A minibinder and its interface with a BetI-type repressor domain

Our starting design is a 64-residue minibinder that lays its first and third helices against a largely helical site on the target, a BetI-type transcriptional repressor C-terminal domain-containing protein from Sphingomonas. Every structure and outcome here comes from computation, and none from measurement.

The target sequence: MPLVSIEITTVAIRCWRLARDAGAPVQRRLYDALARFEAGVLAPVFDALLGACEAALGRRIEAGTSIARSADERLVLAMLDGSQAARGSVGCDAGTASVLDGAIRSTRIMLSLATART

The starting binder sequence: MTDEELKKKILKLIRNFFFSFLKIVYPDWTDEEIDERLDEGDEMLQNIEDNWDEYKEVVKDILS

Co-folded model of the target and the binder:
Amino acid sequence: MPLVSIEITTVAIRCWRLARDAGAPVQRRLYDALARFEAGVLAPVFDALLGACEAALGRRIEAGTSIARSADERLVLAMLDGSQAARGSVGCDAGTASVLDGAIRSTRIMLSLATART
Amino acid sequence: MTDEELKKKILKLIRNFFFSFLKIVYPDWTDEEIDERLDEGDEMLQNIEDNWDEYKEVVKDILS
Repeated sequence: MPLVSIEITTVAIRCWRLARDAGAPVQRRLYDALARFEAGVLAPVFDALLGACEAALGRRIEAGTSIARSADERLVLAMLDGSQAARGSVGCDAGTASVLDGAIRSTRIMLSLATART
Repeated sequence: MTDEELKKKILKLIRNFFFSFLKIVYPDWTDEEIDERLDEGDEMLQNIEDNWDEYKEVVKDILS
């Protein structure tokens, strides 16, 4: 994946986690956080993806810190990169895995479109 | 699936996400107003139309 796509995804995960924890309007927060990349259009994309990821994991996604990405951030990046299968999240049913797979493919398409404009 | 069928599916996917995006930006707009805005055209949608031959290979790889 391009370096900018990795950065966009990391910002999206951290923003999503913080907004969900605060009970804030998630998609608006994502729009604001992604605006500096001219990627505000990805706000609903990442909200759908990360919701599907949490459903598959059966637990809260753990965000990283300024100095290190978390295991969950690395998993999301690996799925978007194509180096790990969506079903790498052991213990979810086939329907949940199918939703996650669709969200990953949609996100890969939309990331490609949004970053090709720059 | 044919290249034309794939193109239609991708444009529909993109339009659905742009619809959701415009509801964030213009929360007071009706669905009809958003649809009219999308019908007026978007640079991203136009860029896909103009460059479909190049872009379809990326999409095919993602969906394989």

On the binder's first helix, Leu13 and Ile14 meet target Ser106, Ile109, Met110 and Leu113, while binder Phe17 bridges from that stretch to target Pro44 and Val45. Binder Phe18, Ser20, Phe21, Ile24 and Val25 continue across target Pro44 and Val41 toward Tyr31. From the binder's third helix, Met44, Ile48, Tyr55, Ile62 and Leu63 line the target between Arg105 and Arg117. Each round makes one mutation in the working design, meaning the best binder so far.

Assume p.Ile24Trp is introduced. Is binding predicted to drop? Yes, and steeply. Binder Ile24 nestles against target Gln27, Arg28 and Tyr31, whereas the tryptophan variant cannot be placed reliably. The indole ring is probably too bulky for that space, and we keep isoleucine.

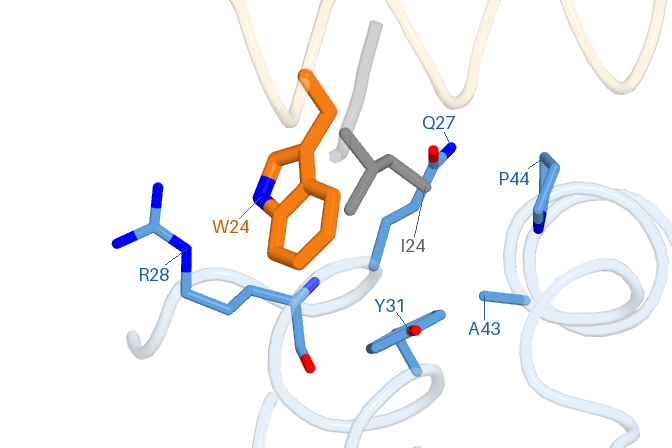
The p.Ile24Trp site is shown with the old side chain in gray, the new one in orange, and target residues including Gln27, Arg28 and Tyr31 in blue. Here and below, any dashes link polar atoms that lie close in one sampled model; a bond that most other predictions lack is treated as absent in the text.

Would p.Glu43Leu, on the third helix, be preferred over the working design? No, the working design is predicted to bind better. Binder Glu43 has no lasting contact with the target, yet with leucine the binding arrangement becomes uncertain. No lost contact explains this, though the charge may matter indirectly.

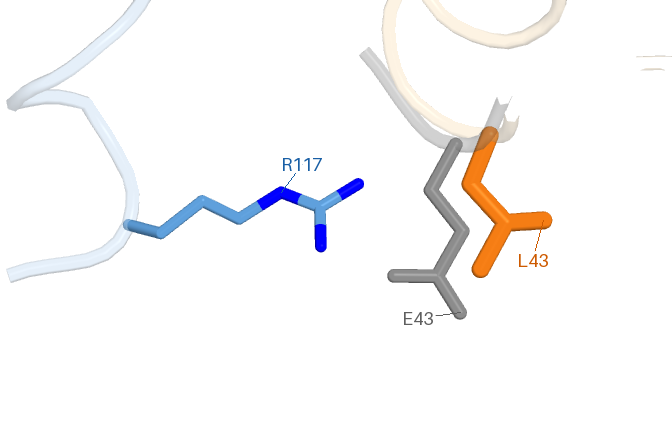
The p.Glu43Leu site is shown with target Arg117.

Would we anticipate weaker binding from p.Glu43Val? Yes, much weaker binding is predicted, again without a dependable model of the complex. Both hydrophobic replacements remove a negative charge that may complement this arginine-bearing site. Valine also sits poorly in helices, which could explain its larger penalty. Glutamate stays.

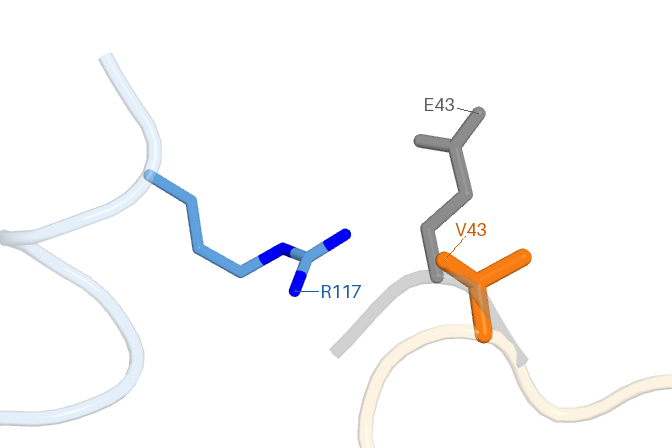
The p.Glu43Val site is shown with target Arg117.

Suppose we make p.Val58Gln, further along that helix. Does predicted binding fall? No, it stays about level. Binder Val58 only grazes target Ser112, while glutamine hydrogen-bonds to it, and binder Leu63 gains contact with target Ile109. Perhaps the bond merely repays the cost of taking an amide out of water. We retain valine.

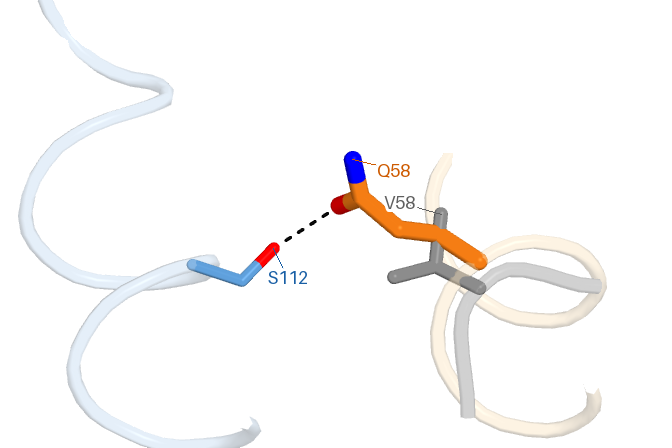
The p.Val58Gln site is shown with target Ser112.

Would p.Phe18Arg, on the first helix, be favored for engaging the target? Yes, it is predicted to bind far better. Binder Phe18 rests on target Val41, which arginine hardly brushes, and binder Ile14 loses its contact with target Met110. These losses do not explain the gain; possibly a flexible, charged side chain suits the interface edge better than a rigid ring. Arg18 joins the working design.

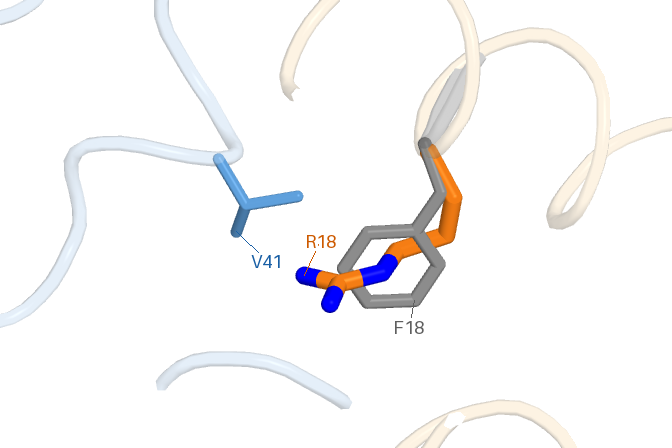
The p.Phe18Arg site is shown with target Val41.

Should we expect p.Val58Ala to bind less well than this new working design? Yes, far less well by prediction. The light touch of binder Val58 on target Ser112 disappears with alanine. Since glutamine is tolerated in the earlier background, having enough side chain may matter more here than being hydrophobic. Valine remains.

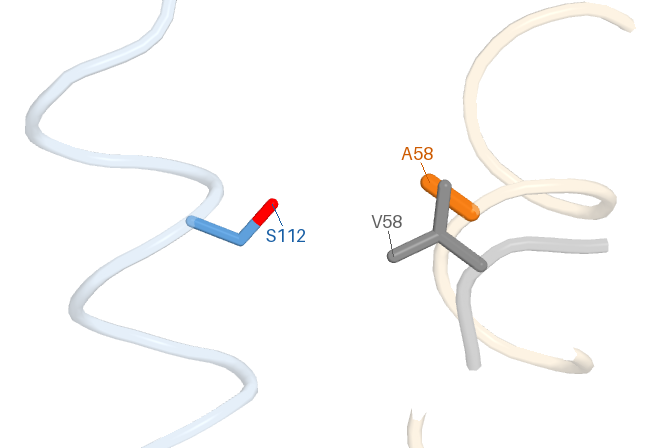
The p.Val58Ala site is shown with target Ser112.

Assume p.Ile62Arg is made, near the binder's C-terminus. Is binding predicted to weaken? Yes, greatly. Binder Ile62 lies against target Arg105, Arg108 and Ile109, with a backbone hydrogen bond to Arg105. Arginine contacts target Arg108 and hydrogen-bonds to it and Ser112, but leaves Ile109 and Arg105; binder Leu63 also stops packing against target Arg105. The new bonds apparently cannot replace that packing, so isoleucine stays.

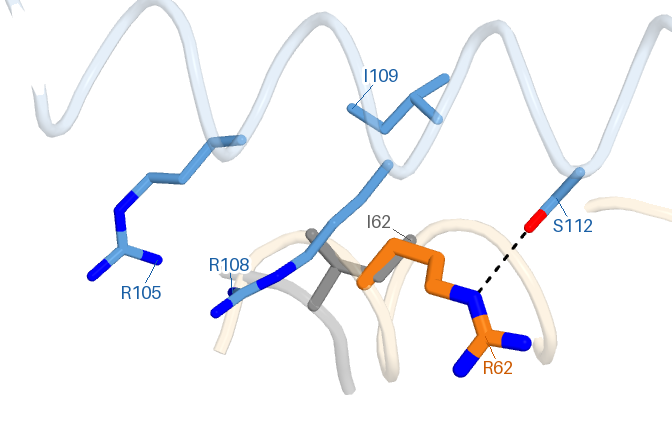
The p.Ile62Arg site is shown with target Arg105, Arg108, Ile109 and Ser112.

Would we choose p.Phe21Arg over the working design? No, its predicted binding is much poorer. Binder Phe21 covers target Tyr31, Gly40 and Val41, and the arginine variant finds no convincing placement. A flat ring can lie close over glycine and against nonpolar neighbors, where a buried charge would probably lack a partner.

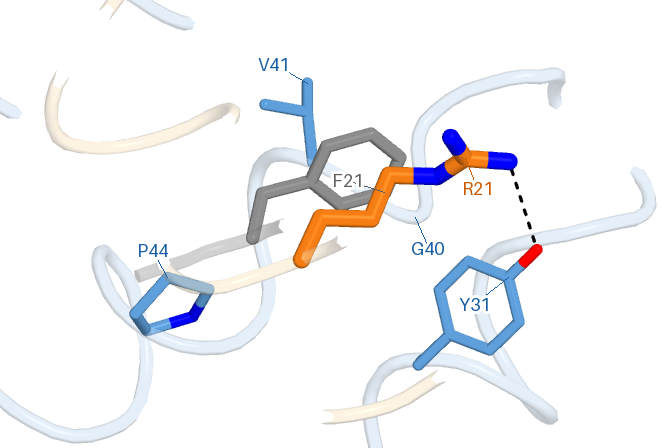
The p.Phe21Arg site is shown with target Tyr31, Gly40, Val41 and Pro44.

Would we anticipate a weaker hold from p.Ile62Tyr? Yes, a far weaker one is predicted. The fit of binder Ile62 against target Arg105, Arg108 and Ile109 gives way to an uncertain complex. A long, hydroxyl-tipped ring may be the wrong shape for this spot, and we set it aside.

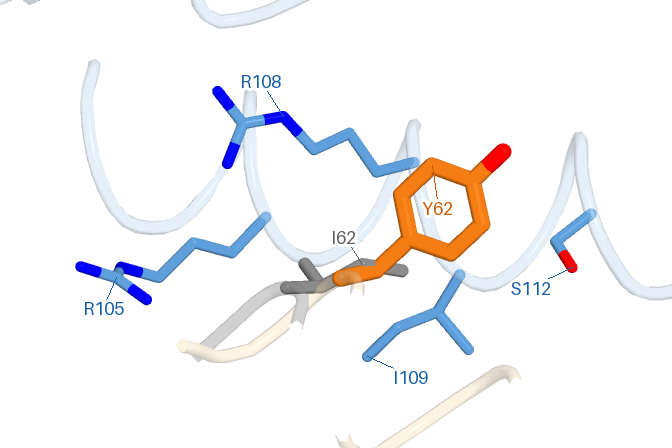
The p.Ile62Tyr site is shown with target Arg105, Arg108, Ile109 and Ser112.

Suppose p.Ser20Gln goes into the first helix. Is binding predicted to drop? No, it is predicted to rise. Binder residue 20 leans on target Pro44 both before and after, so no new partner accounts for the gain. Glutamine may cover the proline ring more fully, and it generally favors helices more than serine does. We carry Gln20 forward with Arg18.

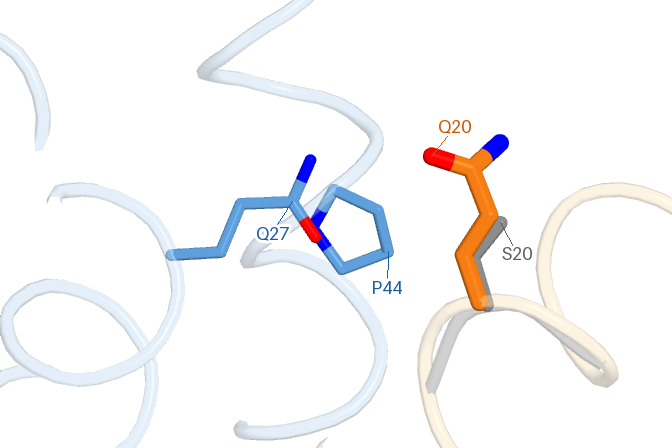
The p.Ser20Gln site is shown with target Gln27 and Pro44.

Would p.Phe17Met be preferred for engaging the target? No, the working design is predicted to bind far better. Binder Phe17 sits among target Pro44, Val45 and Met110, while the methionine variant has no trustworthy bound position. Methionine is hydrophobic too, which suggests that this patch needs the breadth and rigidity of the ring.

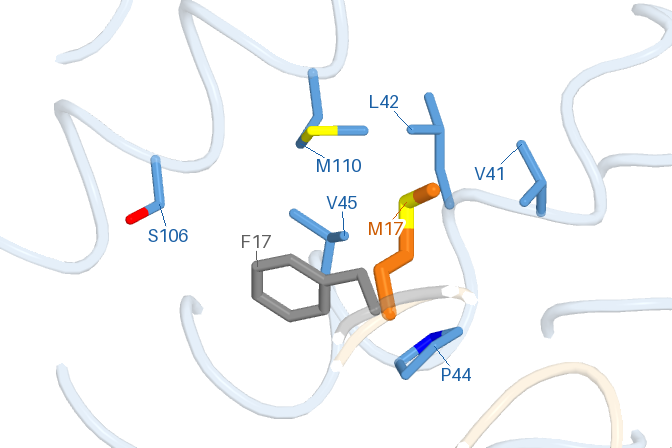
The p.Phe17Met site is shown with target residues including Pro44, Val45 and Met110.

Should we expect p.Phe17Asn to bind less well? Yes, the computed loss is large. Asparagine keeps contact with target Met110 but gives up Pro44 and Val45, although binder Ile24 now reaches target Pro44. A small polar amide probably leaves this nonpolar patch underfilled, and we keep phenylalanine.

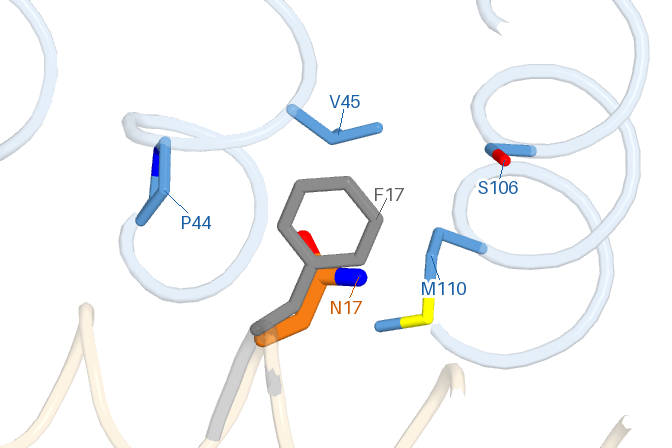
The p.Phe17Asn site is shown with target Pro44, Val45, Ser106 and Met110.

Assume we introduce p.Ile24Thr. Does predicted binding decline? Yes, sharply. Threonine preserves the packing and backbone hydrogen bond that binder Ile24 makes with target Arg28, but loses target Gln27 and Tyr31. It branches as isoleucine does, yet seems too short and polar to span all these neighbors. Isoleucine remains.

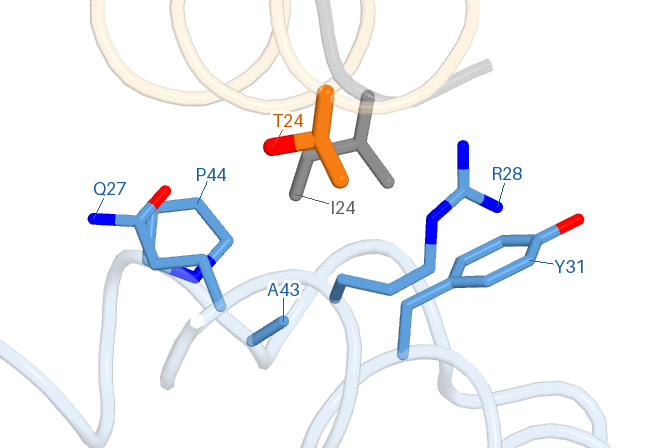
The p.Ile24Thr site is shown with target residues including Gln27, Arg28 and Tyr31.

Would p.Ile62Trp be favored over the working design? No, it is predicted to bind less well. In the current model, binder Ile62 touches target Arg108 and Ile109. Tryptophan keeps the latter but trades target Arg108 for packing and a backbone hydrogen bond with Arg105. Binder Leu63 loses its packing on that arginine, while binder Phe17 gains target Ser106. The big ring may be displacing a useful neighbor.

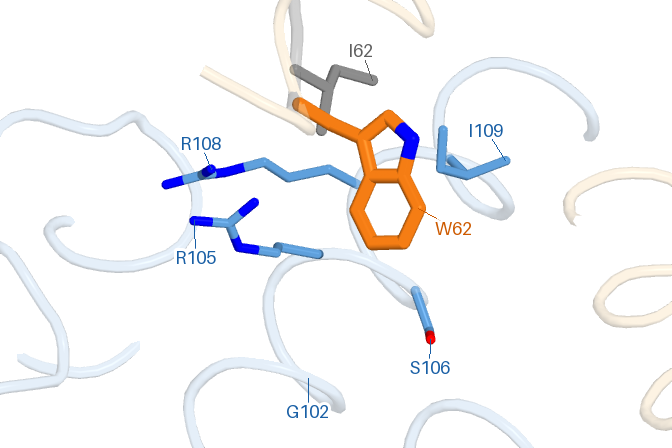
The p.Ile62Trp site is shown with target residues including Arg105, Arg108 and Ile109.

With binder Arg18 and Gln20 now in place, would we anticipate weaker binding from p.Ile24Trp? Yes, the prediction is again far worse. Isoleucine's contacts with target Gln27, Arg28 and Tyr31 give way to no reliable arrangement. The same result in both backgrounds points to a local size limit, and the working design stands.

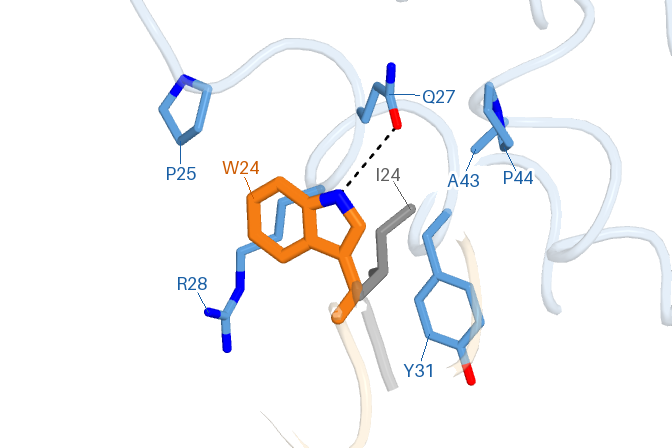
The p.Ile24Trp site is shown with target residues including Pro25, Gln27, Arg28 and Tyr31.

Suppose we make p.Leu11Lys, on the first helix. Is binding predicted to fall? No, it is predicted to improve. Neither side chain holds steady contact with the target, but binder Ile62 gains packing against target Arg105, and binder Leu63 against target Ile109. The effect looks indirect, perhaps because lysine suits a water-facing position better. Lys11 enters the working design.

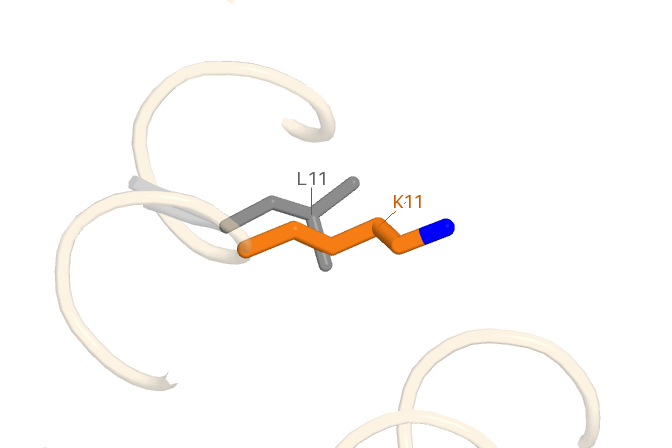
The p.Leu11Lys site is shown, with no target residue near enough to draw.

Would p.Met44Ile, on the third helix, be the preferred binder? No, predicted binding is far stronger with methionine, which stays. Binder Met44 by now rests against target Val41, and isoleucine does likewise, so the contacts leave the loss unexplained. A flexible, unbranched chain may fit where a branched one strains its surroundings.

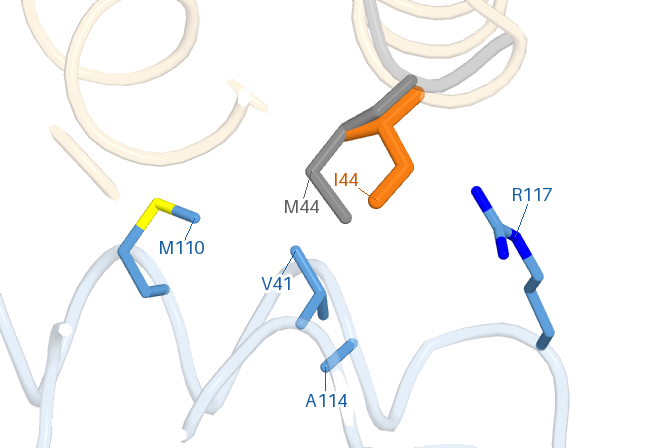
The p.Met44Ile site is shown with target Val41, Met110, Ala114 and Arg117.

Should we expect poorer binding from p.Val25Ala? Yes, poorer binding is predicted. Like binder Val25, alanine touches target Tyr31, but its lone methyl group presumably covers less of the ring. Elsewhere, binder Leu63 loses contact with target Ile109. We keep valine.

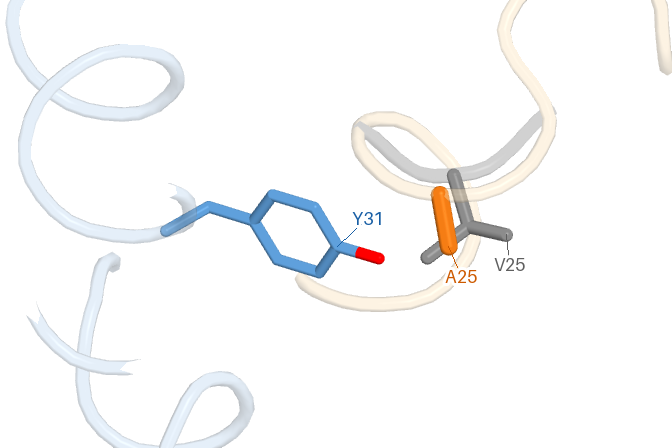
The p.Val25Ala site is shown with target Tyr31.

Assume p.Phe17Asn is made in the binder that now carries Lys11. Is binding predicted to drop? Yes, by a wide margin. Asparagine hydrogen-bonds to the backbone of target Val41 and Val45 and still touches Pro44 and Met110, while binder Leu13 gains target Met110. However, packing on target Val45 goes, as does the backbone bond from binder Ile24 to target Arg28. Polar bonds seem a poor substitute for the ring, so phenylalanine stays.

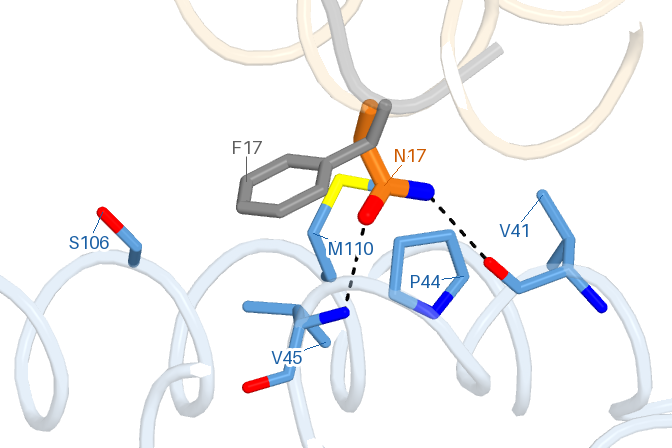
The p.Phe17Asn site is shown with target Val41, Pro44, Val45, Ser106 and Met110.

The best design overall is p.Leu11Lys/p.Phe18Arg/p.Ser20Gln. It has a confidently modelled interface and is predicted to bind far better than the start.

Its sequence: MTDEELKKKIKKLIRNFRFQFLKIVYPDWTDEEIDERLDEGDEMLQNIEDNWDEYKEVVKDILS

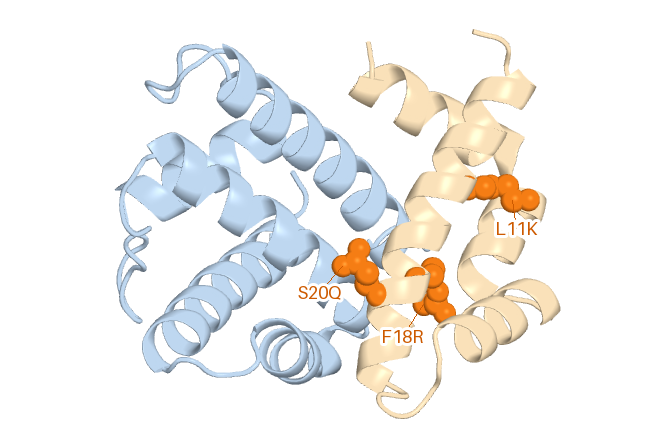
The whole final complex is shown with the target in pale blue, the binder in pale orange, and side chains that differ from the start as orange spheres.

What, then, does this target want? On the binder's first helix, the predictions favor aromatic rings at Phe17, against target Pro44, Val45 and Met110, and at binder Phe21, against target Tyr31, Gly40 and Val41. They favor medium-sized, branched hydrophobic side chains at binder Ile24 and Val25, around target Tyr31, and at binder Ile62, among target Arg105, Arg108 and Ile109. Binder Leu13, Ile14, Ile48, Tyr55 and Leu63 complete the interface, though no round tests them.

Around that core, the predictions favor a binder with lysine at 11, arginine at 18, glutamine at 20, glutamate at 43, methionine at 44, and valine or glutamine at 58. They argue against large rings at binder positions 24 and 62, smaller side chains at 17, 24, 25 and 58, arginine at 21 or 62, and giving up close nonpolar packing in exchange for hydrogen bonds.